# Reading a nanobody interface on a NIPSNAP family protein, one variant at a time

The target is a NIPSNAP family protein from the bacterium Nocardia, and the sequence used here may be just one domain of it.

Target sequence: MITCVVEYVIDPAKIEAFEQFGRRWMELVQRHGGVHHGYFLPGEGASDKAMALFSFDSLSAYEQYRKLFGVDPDFIAADRIRDESGCVLRYDRTFMRPMLPDQD

The binder is a nanobody, a single antibody domain that reaches its target mainly through three loops, CDR1, CDR2 and CDR3.

Starting nanobody: QVQLQESGGGLVQTGGSLRLSCKASGRTYLLEAMAWSRQAPGKQREFVASINFSGGKEYYSGSVKGRFTVSRDNAKETVYLQMNDLKPEDSAVYYCAASNGYSRRFSDDDLYYWGRGTQVTVSS

Computed backbone of the complex, before any changes:
Amino acid sequence: MITCVVEYVIDPAKIEAFEQFGRRWMELVQRHGGVHHGYFLPGEGASDKAMALFSFDSLSAYEQYRKLFGVDPDFIAADRIRDESGCVLRYDRTFMRPMLPDQD
Amino acid sequence: QVQLQESGGGLVQTGGSLRLSCKASGRTYLLEAMAWSRQAPGKQREFVASINFSGGKEYYSGSVKGRFTVSRDNAKETVYLQMNDLKPEDSAVYYCAASNGYSRRFSDDDLYYWGRGTQVTVSS
Repeated sequence: MITCVVEYVIDPAKIEAFEQFGRRWMELVQRHGGVHHGYFLPGEGASDKAMALFSFDSLSAYEQYRKLFGVDPDFIAADRIRDESGCVLRYDRTFMRPMLPDQD
Repeated sequence: QVQLQESGGGLVQTGGSLRLSCKASGRTYLLEAMAWSRQAPGKQREFVASINFSGGKEYYSGSVKGRFTVSRDNAKETVYLQMNDLKPEDSAVYYCAASNGYSRRFSDDDLYYWGRGTQVTVSS
């Protein structure tokens, strides 16, 4: 299992558009073989920082999921929310090995 | 590792056109964007255009907007720069660059992978 950690710089004036984008993206990841761990929005401190975490079984599985970008209508629609609103100024991705608490 | 290879540079007359290509190879799933920068002799390297892989959004510098078009072939891991209505001031070494991040405006510090460059010369 590999976890993609996405660090966003957002426009705080457009937080509602960012929330809409995140809700759509969580559905897309889960529909296409991933596990989304949620979006983390500004609370205290910086008003322009957000994070999202999601996992796939492998980088190969992630690569297959990436092939839908720019092709699948639902991905195109979700991308349009981000790009037309301008809610995301930038983001960076890091692929990490998860160390999660045990589940009963 | 990601490797970037430019091609398509050359000599062209003012008003002419060229199409540059940049092929990415290696761990291309690391890439989120590709960009073109250029450097003329005695000048600092400057941003020309970029395309984000998520959503396909394109960005251009003011000096090339309306004349240059960036595009991507997802199946070939290749990005193109179509340069139309070329001017002598467009003469430069053009570099393909790439990032593992998304941005609405890249600087050189945001671009982690660079090609060797291809020369474009626009004659009067």

Residues are numbered sequentially along each chain, so loop positions may differ from standard antibody numbering.

The site combines a helical face (Leu59, Tyr62, Glu63, Arg66, Ile76, Asp79, Arg82, Asp83) with a strand running from Leu89 to Phe95 and nearby loop residues such as Phe69, Gly86 and Val88. Greasy, aromatic, acidic and basic side chains sit close together, so a binder meets different chemistry every few steps.

The structures and the effects on binding all come from a structure prediction model; nothing here is measured, and whether any of these designs really binds is unknown. Each variant below is compared with the parent, the best design up to that point.

## Helix face and strand

The first variant carries Gly55Lys in CDR2 and Gly101Asn in CDR3. In the parent, Gly55 makes a backbone hydrogen bond to the target's Asp79, while Gly101 lies near Tyr91 and Asp92 with little real contact. The consequence of the two swaps for complex formation is a large predicted loss, so the parent stays. The model finds no pose it trusts, leaving no new contacts to read. One possible reason is size: position 55 goes from no side chain to a long one in a close-fitting spot.

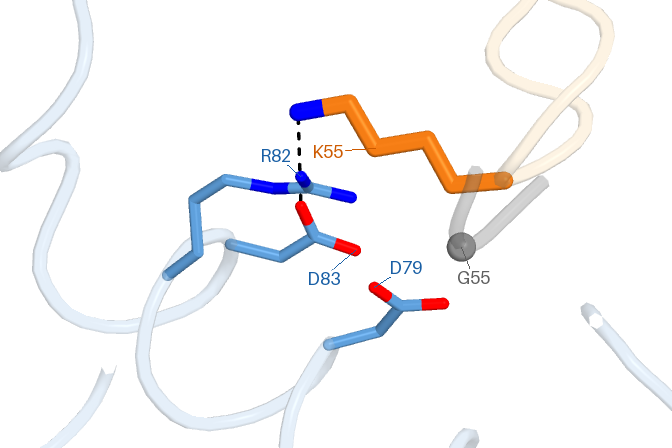
Gly55Lys near the target's Asp79, Arg82 and Asp83, with the old side chain in gray, the new one in orange and the target's residues in blue. Here and below, any dashes link polar atoms that lie close in one sampled model; a bond that most other predictions lack is treated as absent in the text.

Next come Tyr29Glu, Leu30Glu and Gly55Glu together. Tyr29 packs against the target's Leu59; Leu30 packs against Phe95 and makes a backbone hydrogen bond to Arg93; Gly55 has its bond to Asp79. Once all three glutamates are in the sequence, affinity is predicted to be far lower, and the parent is kept. Again no reliable pose emerges. A likely factor is negative charge placed beside greasy Leu59 and Phe95, though the three swaps can't be separated.

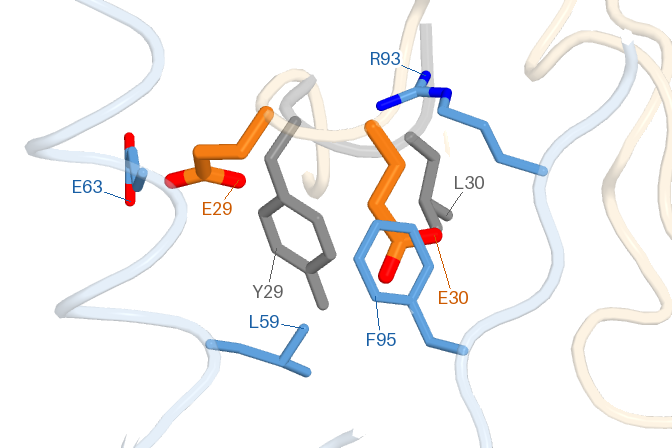
Tyr29Glu and Leu30Glu, laid onto the earlier design's pose, near the target's Leu59, Glu63, Arg93 and Phe95.

Another variant combines Leu30Gly in CDR1 with Ser103Leu and Tyr112Leu in CDR3. Leu30 has the contacts just described, whereas Ser103 only brushes the target's Leu89 and Arg90, and Tyr112 lies at the margin of Asp92. According to the structural model, the trio greatly decreases binding, and the parent is unchanged. With no dependable pose, the contacts can't say which swap matters most. Glycine does remove the greasy side chain at position 30, which may contribute.

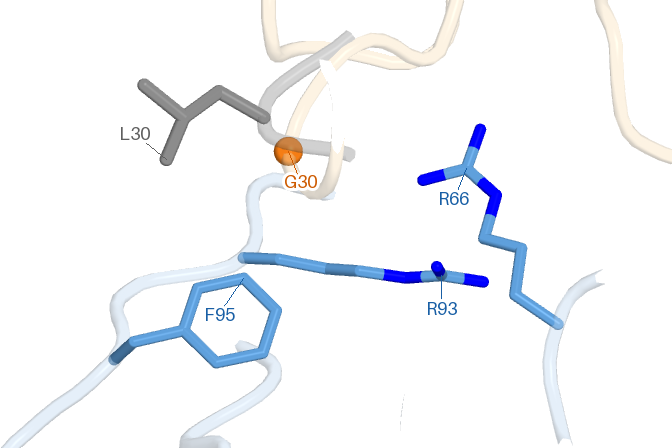
Leu30Gly near the target's Arg66, Arg93 and Phe95.

Glu32Trp and Tyr102Asp are tried together. Glu32 forms salt bridges with the target's Arg66 and Arg93 and a hydrogen bond to Tyr91. Tyr102 lies across Arg82, Val88, Arg90 and Tyr91, hydrogen-bonds to Asp83, and pairs backbone to backbone with Tyr91. Binding drops sharply, per the model, and the parent remains. No convincing pose is left. Asp102 gives up an aromatic ring and brings a negative charge towards the target's Asp83, a plausible part of the problem.

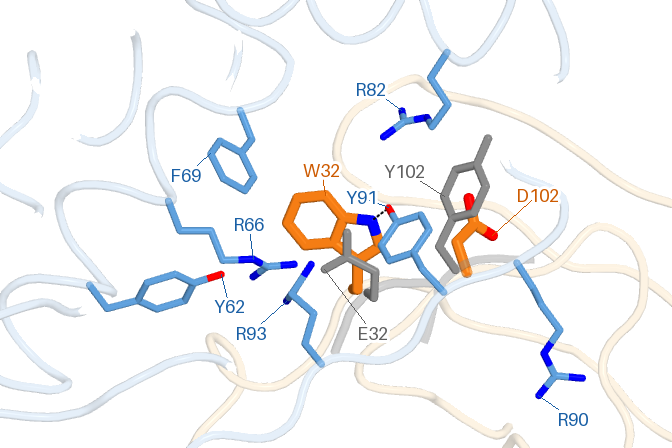
Glu32Trp and Tyr102Asp near the target's Tyr62, Arg66, Phe69, Arg82, Arg90, Tyr91 and Arg93.

## The CDR3 rim

Gly101Ser and Asp110Gln both fall in CDR3. Gly101 has only marginal contact with the target's Tyr91 and Asp92, and Asp110 has no steady partner. The consequence for complex formation is essentially no predicted difference, so the parent stays in place. Ser101 now hydrogen-bonds to Asp92, as a small polar side chain can, while Gln110 just reaches Arg90. The contacts don't show why the extra bond brings no gain.

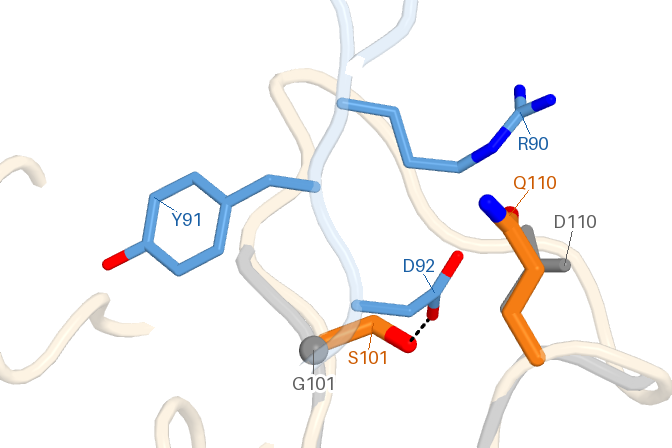
Gly101Ser and Asp110Gln near the target's Arg90, Tyr91 and Asp92.

One position earlier, Asn100Trp is tested alone. Asn100 sits loosely beside the target's Asp92 and Arg93. Once Trp100 is in the sequence, affinity is predicted to be about the same, and the swap is not carried forward. The new contacts look generous: Trp100 packs on Arg93, and both its side chain and its backbone hydrogen-bond to that residue. The binder's Lys76 also gains a side-chain hydrogen bond to the backbone of Phe69. Nothing in these contacts explains the flat result.

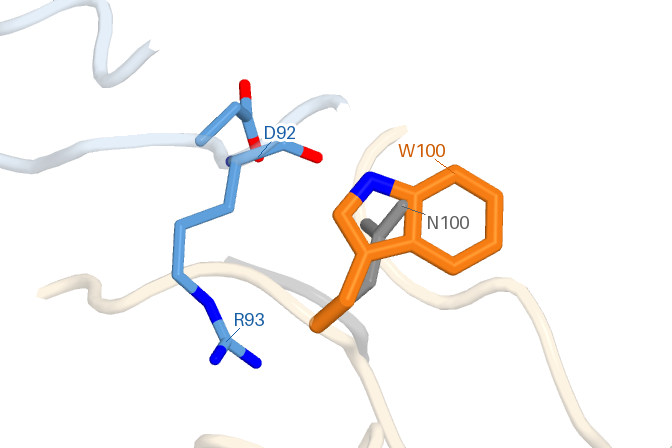
Asn100Trp near the target's Asp92 and Arg93.

Ser54Asn in CDR2 is paired with Gly101Leu in CDR3. Ser54 hydrogen-bonds to the target's Asp79 and Arg82, with a further backbone bond to Arg82; Gly101 is still a near-bystander. According to the structural model, the pair leaves binding roughly unaffected, and the parent holds. Asn54 keeps the backbone bond but turns to Phe69 and Tyr91. Leu101 packs on Arg90 and Asp92, and Tyr102 gains a hydrogen bond to Arg82, while Leu30 lets go of Phe95. New contacts seem to offset lost ones.

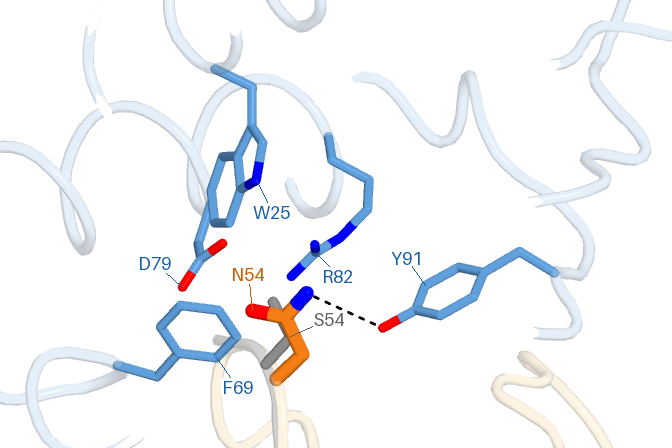
Ser54Asn near the target's Trp25, Phe69, Asp79, Arg82 and Tyr91.

## The arginines and Tyr91

Tyr29Trp, Leu30Pro and Tyr102Val change CDR1 and CDR3 at once. Tyr29 packs on the target's Leu59, Leu30 touches Phe95 and Arg93, and Tyr102 spans Arg82 to Tyr91 with its bond to Asp83. Binding falls steeply, per the model, so the parent survives. No trustworthy pose remains. Valine is too small to replace tyrosine's ring and has no hydroxyl, a likely but unproven contributor alongside the two CDR1 swaps.

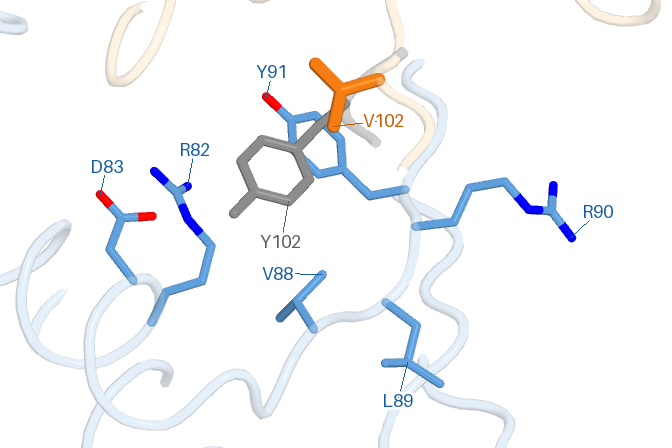
Tyr102Val near the target's Arg82, Asp83, Val88, Leu89, Arg90 and Tyr91.

Glu32Trp returns, now with Tyr102Phe. Glu32 again starts with its salt bridges to the target's Arg66 and Arg93, and Tyr102 with its broad packing and hydrogen bond to Asp83. The consequence for complex formation is a large predicted loss, and the parent is retained. The pose is again unreliable. Phe102 keeps the ring but lacks the hydroxyl, while Trp32 replaces a charged side chain with a bulky neutral one; either could hurt, and the pair doesn't tell them apart.

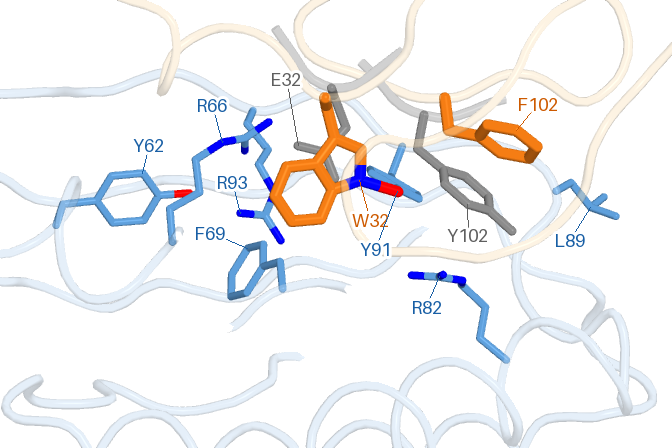
Tyr102Phe and Glu32Trp near the target's Tyr62, Arg66, Phe69, Arg82, Leu89, Tyr91 and Arg93.

Asp110Leu is a single swap at a CDR3 position with no steady target contact. Once it is in the sequence, affinity is predicted to be much the same, and the parent doesn't change. Leu110 packs on the target's Arg90 and Asp92, Ser103 joins in on Arg90, and Tyr112 hydrogen-bonds to Asp92. In return, Gly55 loses its backbone bond to Asp79, and Tyr102 loses both its packing on Arg82 and its bond to Asp83. The likely story is a trade.

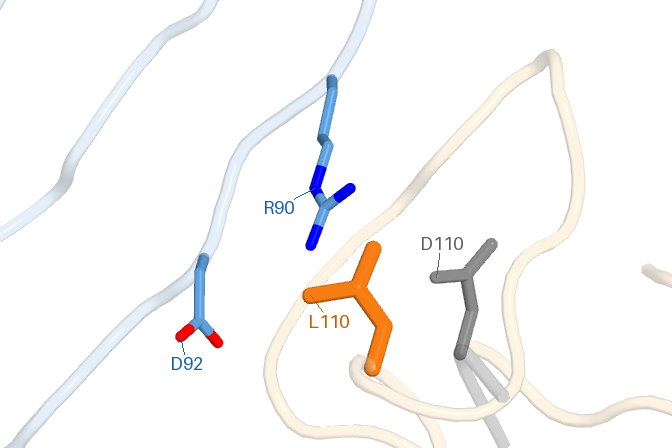
Asp110Leu near the target's Arg90 and Asp92.

Glu32Met and Arg104Asn come next. Glu32 still has its salt bridges to the target's Arg66 and Arg93, and Arg104 packs on Leu89 while pairing with it backbone to backbone. According to the structural model, binding is little affected, and the parent stays. Met32 packs on Phe69, Tyr91 and Arg93, Asn104 hardly reaches Leu89, and Tyr29 gains a backbone hydrogen bond to Arg66. Methionine's greasy side chain may partly make up for the missing charge.

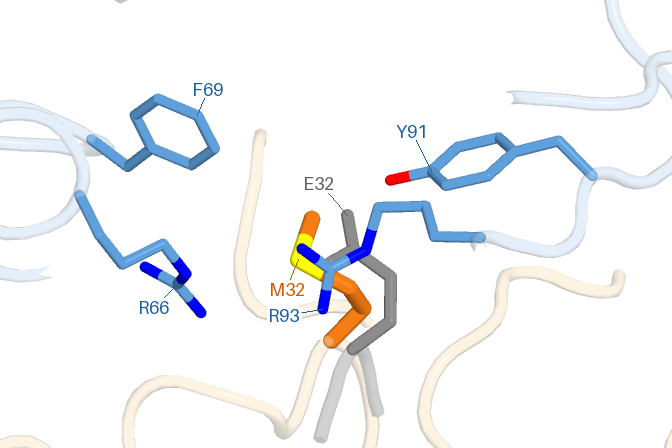
Glu32Met near the target's Arg66, Phe69, Tyr91 and Arg93.

## Around Arg90 and Asp92

Gly101Thr is made alone. As before, Gly101 makes only fleeting contact with the target's Tyr91 and Asp92. Binding rises, per the model, and Gly101Thr is carried into a new parent. Thr101 packs on Arg90 and Asp92 and hydrogen-bonds to Asp92; Tyr29 also gains packing on Tyr62 and Phe95. Threonine offers both a hydroxyl and a small greasy surface, which probably helps, though Ser101 and Leu101 came with other swaps and are not clean comparisons.

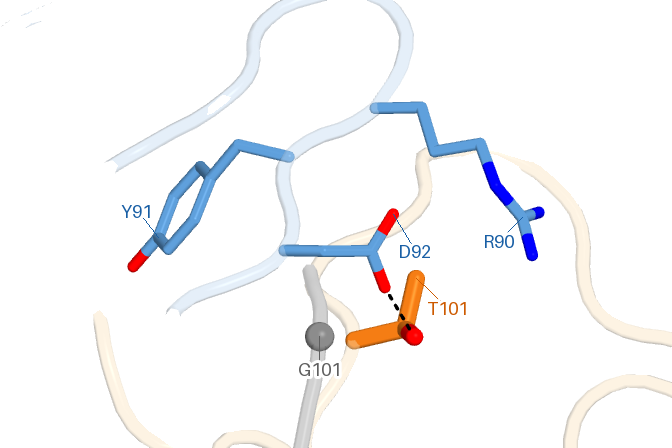
Gly101Thr near the target's Arg90, Tyr91 and Asp92.

Asp110Gln is now tested alone on the new parent, where Asp110 forms a salt bridge with the target's Arg90. The consequence for complex formation is a predicted loss, so Asp110 stays. Gln110 only grazes Arg90, and Arg104 loses a side-chain hydrogen bond to the backbone of Asp83. The simplest reading is that a neutral side chain cannot replace the charge pairing.

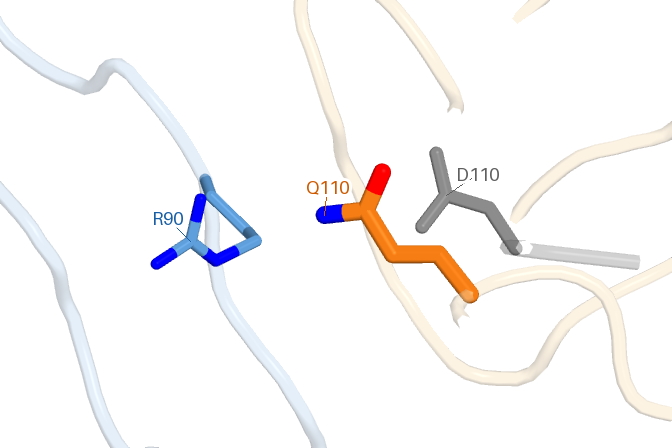
Asp110Gln near the target's Arg90.

## All three loops

Tyr29Phe, Phe53Tyr and Ser103Tyr touch all three loops. Tyr29 packs on the target's Leu59, Tyr62, Glu63 and Phe95 and makes a backbone hydrogen bond to Arg93; Phe53 has no steady contact, and Ser103 only skims Leu89 and Arg90. Once the three are in the sequence, affinity is predicted to be higher, and together they form the next parent. Phe29 keeps every contact of Tyr29, Tyr53 packs on Arg66 and Phe69, and Tyr103 packs on Arg90. Ser54's hydrogen bond to Arg82 and Asp110's salt bridge disappear. The added aromatic surface probably outweighs them, but the credit is shared.

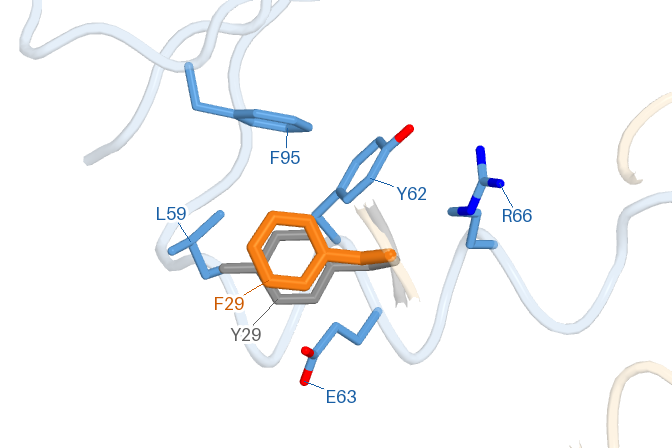
Tyr29Phe near the target's Leu59, Tyr62, Glu63, Arg66 and Phe95.

Gly56Thr in CDR2 joins Arg104Tyr in CDR3. Gly56 has no steady contact; Arg104 packs on the target's Gly86 and Leu89 and pairs with Leu89's backbone, but its positive charge lies close to the target's Lys14. According to the structural model, the pair increases binding, and both swaps enter the parent. Thr56 packs on Ile76 and Asp79 and hydrogen-bonds to Asp83, where Asn52 and Lys57 also arrive. Tyr104 keeps Arg104's packing and pairing without the like charge, a plausible advantage. Backbone bonds from Ser54 to Arg82 and Gly55 to Asp79 are lost.

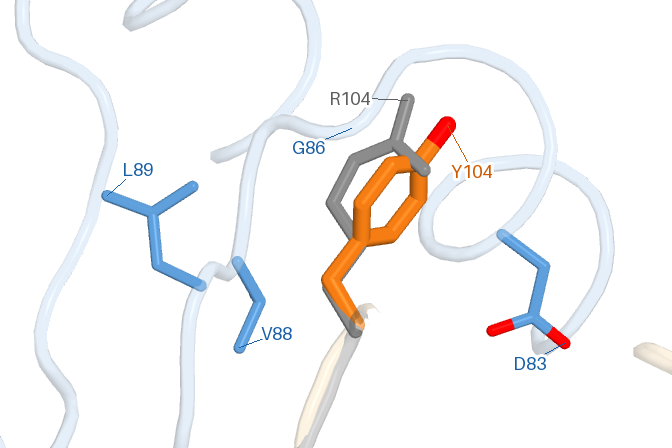
Arg104Tyr near the target's Asp83, Gly86, Val88 and Leu89.

## The acidic corner at Asp83

Lys57Pro is a single CDR2 swap. Lys57 packs on the target's Asp83. Binding drops, per the model, and Lys57 is kept. Pro57 has no steady contact, Thr56 loses its packing on Asp79, and Tyr102 loses its hydrogen bond to Asp83. The binder's Glu58 is also left with its negative charge close to Asp83. Losing a positive side chain beside an acidic one is the likely cause.

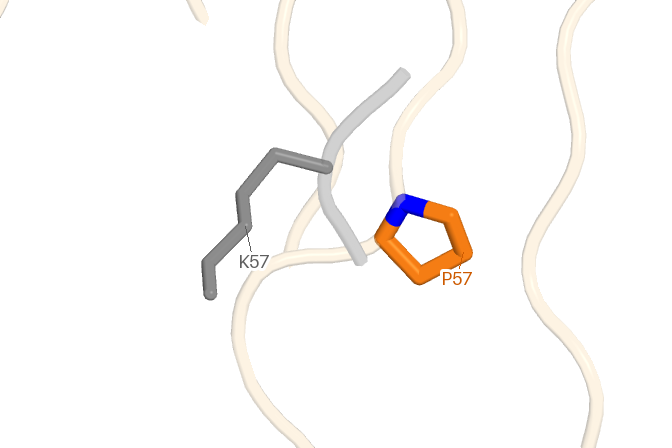
Lys57Pro, with the old binder laid onto the new pose and no target residue close enough to be drawn.

Phe29Met, Asn52Gly and Tyr104Leu are combined. Phe29 packs on the target's Leu59, Tyr62, Glu63 and Phe95, Asn52 hydrogen-bonds to Asp83, and Tyr104 covers Gly86 and Leu89. The consequence for complex formation is a predicted loss, so the parent stands. Met29 no longer reaches Phe95, Gly52 has no steady contact, and Leu104 keeps the contacts of Tyr104. Ser54 gains packing on Phe69, but Thr56 loses Asp79 and Asp83. Glycine has no side chain to hydrogen-bond, which may account for part of the loss.

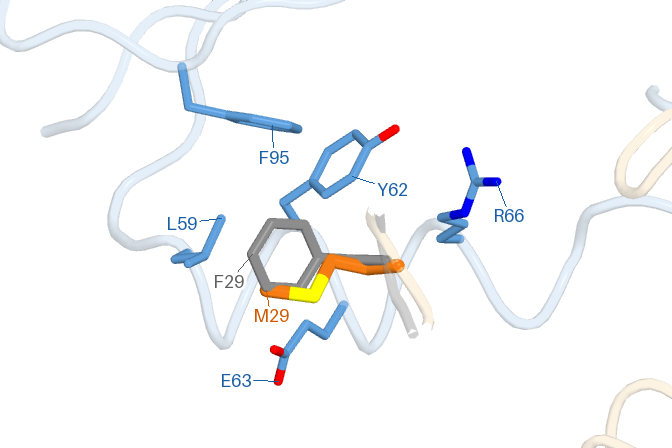
Phe29Met near the target's Leu59, Tyr62, Glu63, Arg66 and Phe95.

The overall best is therefore the parent formed by Gly56Thr and Arg104Tyr, which also carries Gly101Thr, Tyr29Phe, Phe53Tyr and Ser103Tyr. It is predicted to bind far better than the start, with moderate confidence in its modelled interface.

Final nanobody: QVQLQESGGGLVQTGGSLRLSCKASGRTFLLEAMAWSRQAPGKQREFVASINYSGTKEYYSGSVKGRFTVSRDNAKETVYLQMNDLKPEDSAVYYCAASNTYYYRFSDDDLYYWGRGTQVTVSS

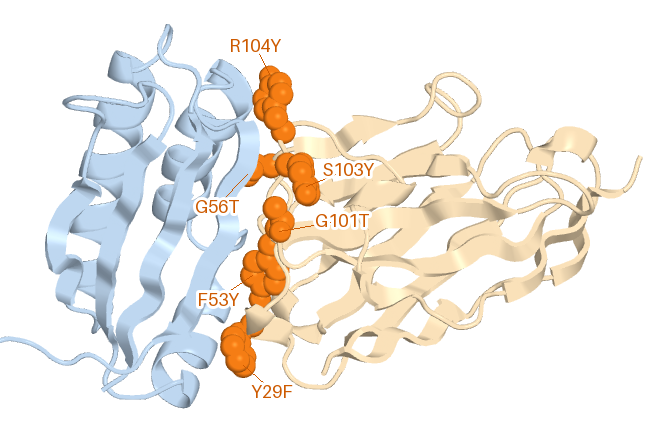
The whole final complex, with the target in pale blue, the binder in pale orange and the side chains that differ from the start as orange spheres.

## What this target wants from a binder

The predictions favor an aromatic residue at position 29, against the target's Leu59, Tyr62 and Phe95. Phenylalanine serves in the best design; glutamate, tryptophan and methionine all appear in weaker variants, though never alone. Leu30 is best left in place, since glutamate, glycine and proline each came with a steep predicted loss, again in company.

Glu32 suits the target's Arg66 and Arg93. Methionine seems tolerable there, while tryptophan is a risk. Tyr102 looks central: it combines a ring over the arginines with a hydrogen bond to Asp83, and no variant that changes it keeps a dependable pose. Its partners always changed too, so the case is strong but not isolated.

In CDR2, the predictions favor small or polar side chains and a positive charge near Asp79 and Asp83: Asn52, Thr56 and Lys57, with Lys57 backed by a single swap. Gly55 is best kept, as both charged replacements appear in failed combinations. Tyr53 adds packing on Arg66 and Phe69.

In CDR3, Thr101 has the clearest support, meeting Arg90 and Asp92 with a small side chain that can both pack and hydrogen-bond. Tyr103 and Tyr104 extend the contact over Arg90, Gly86 and Leu89, though their gains are shared with other swaps. Asp110 depends on context: its loss hurts in one parent, yet its salt bridge is absent from the best design.

The things to avoid are acids against the greasy patch at Leu59 and Phe95, losing the positive charge beside Asp83, and trusting a new contact by itself. Trp100 gains several and is predicted to bind no better.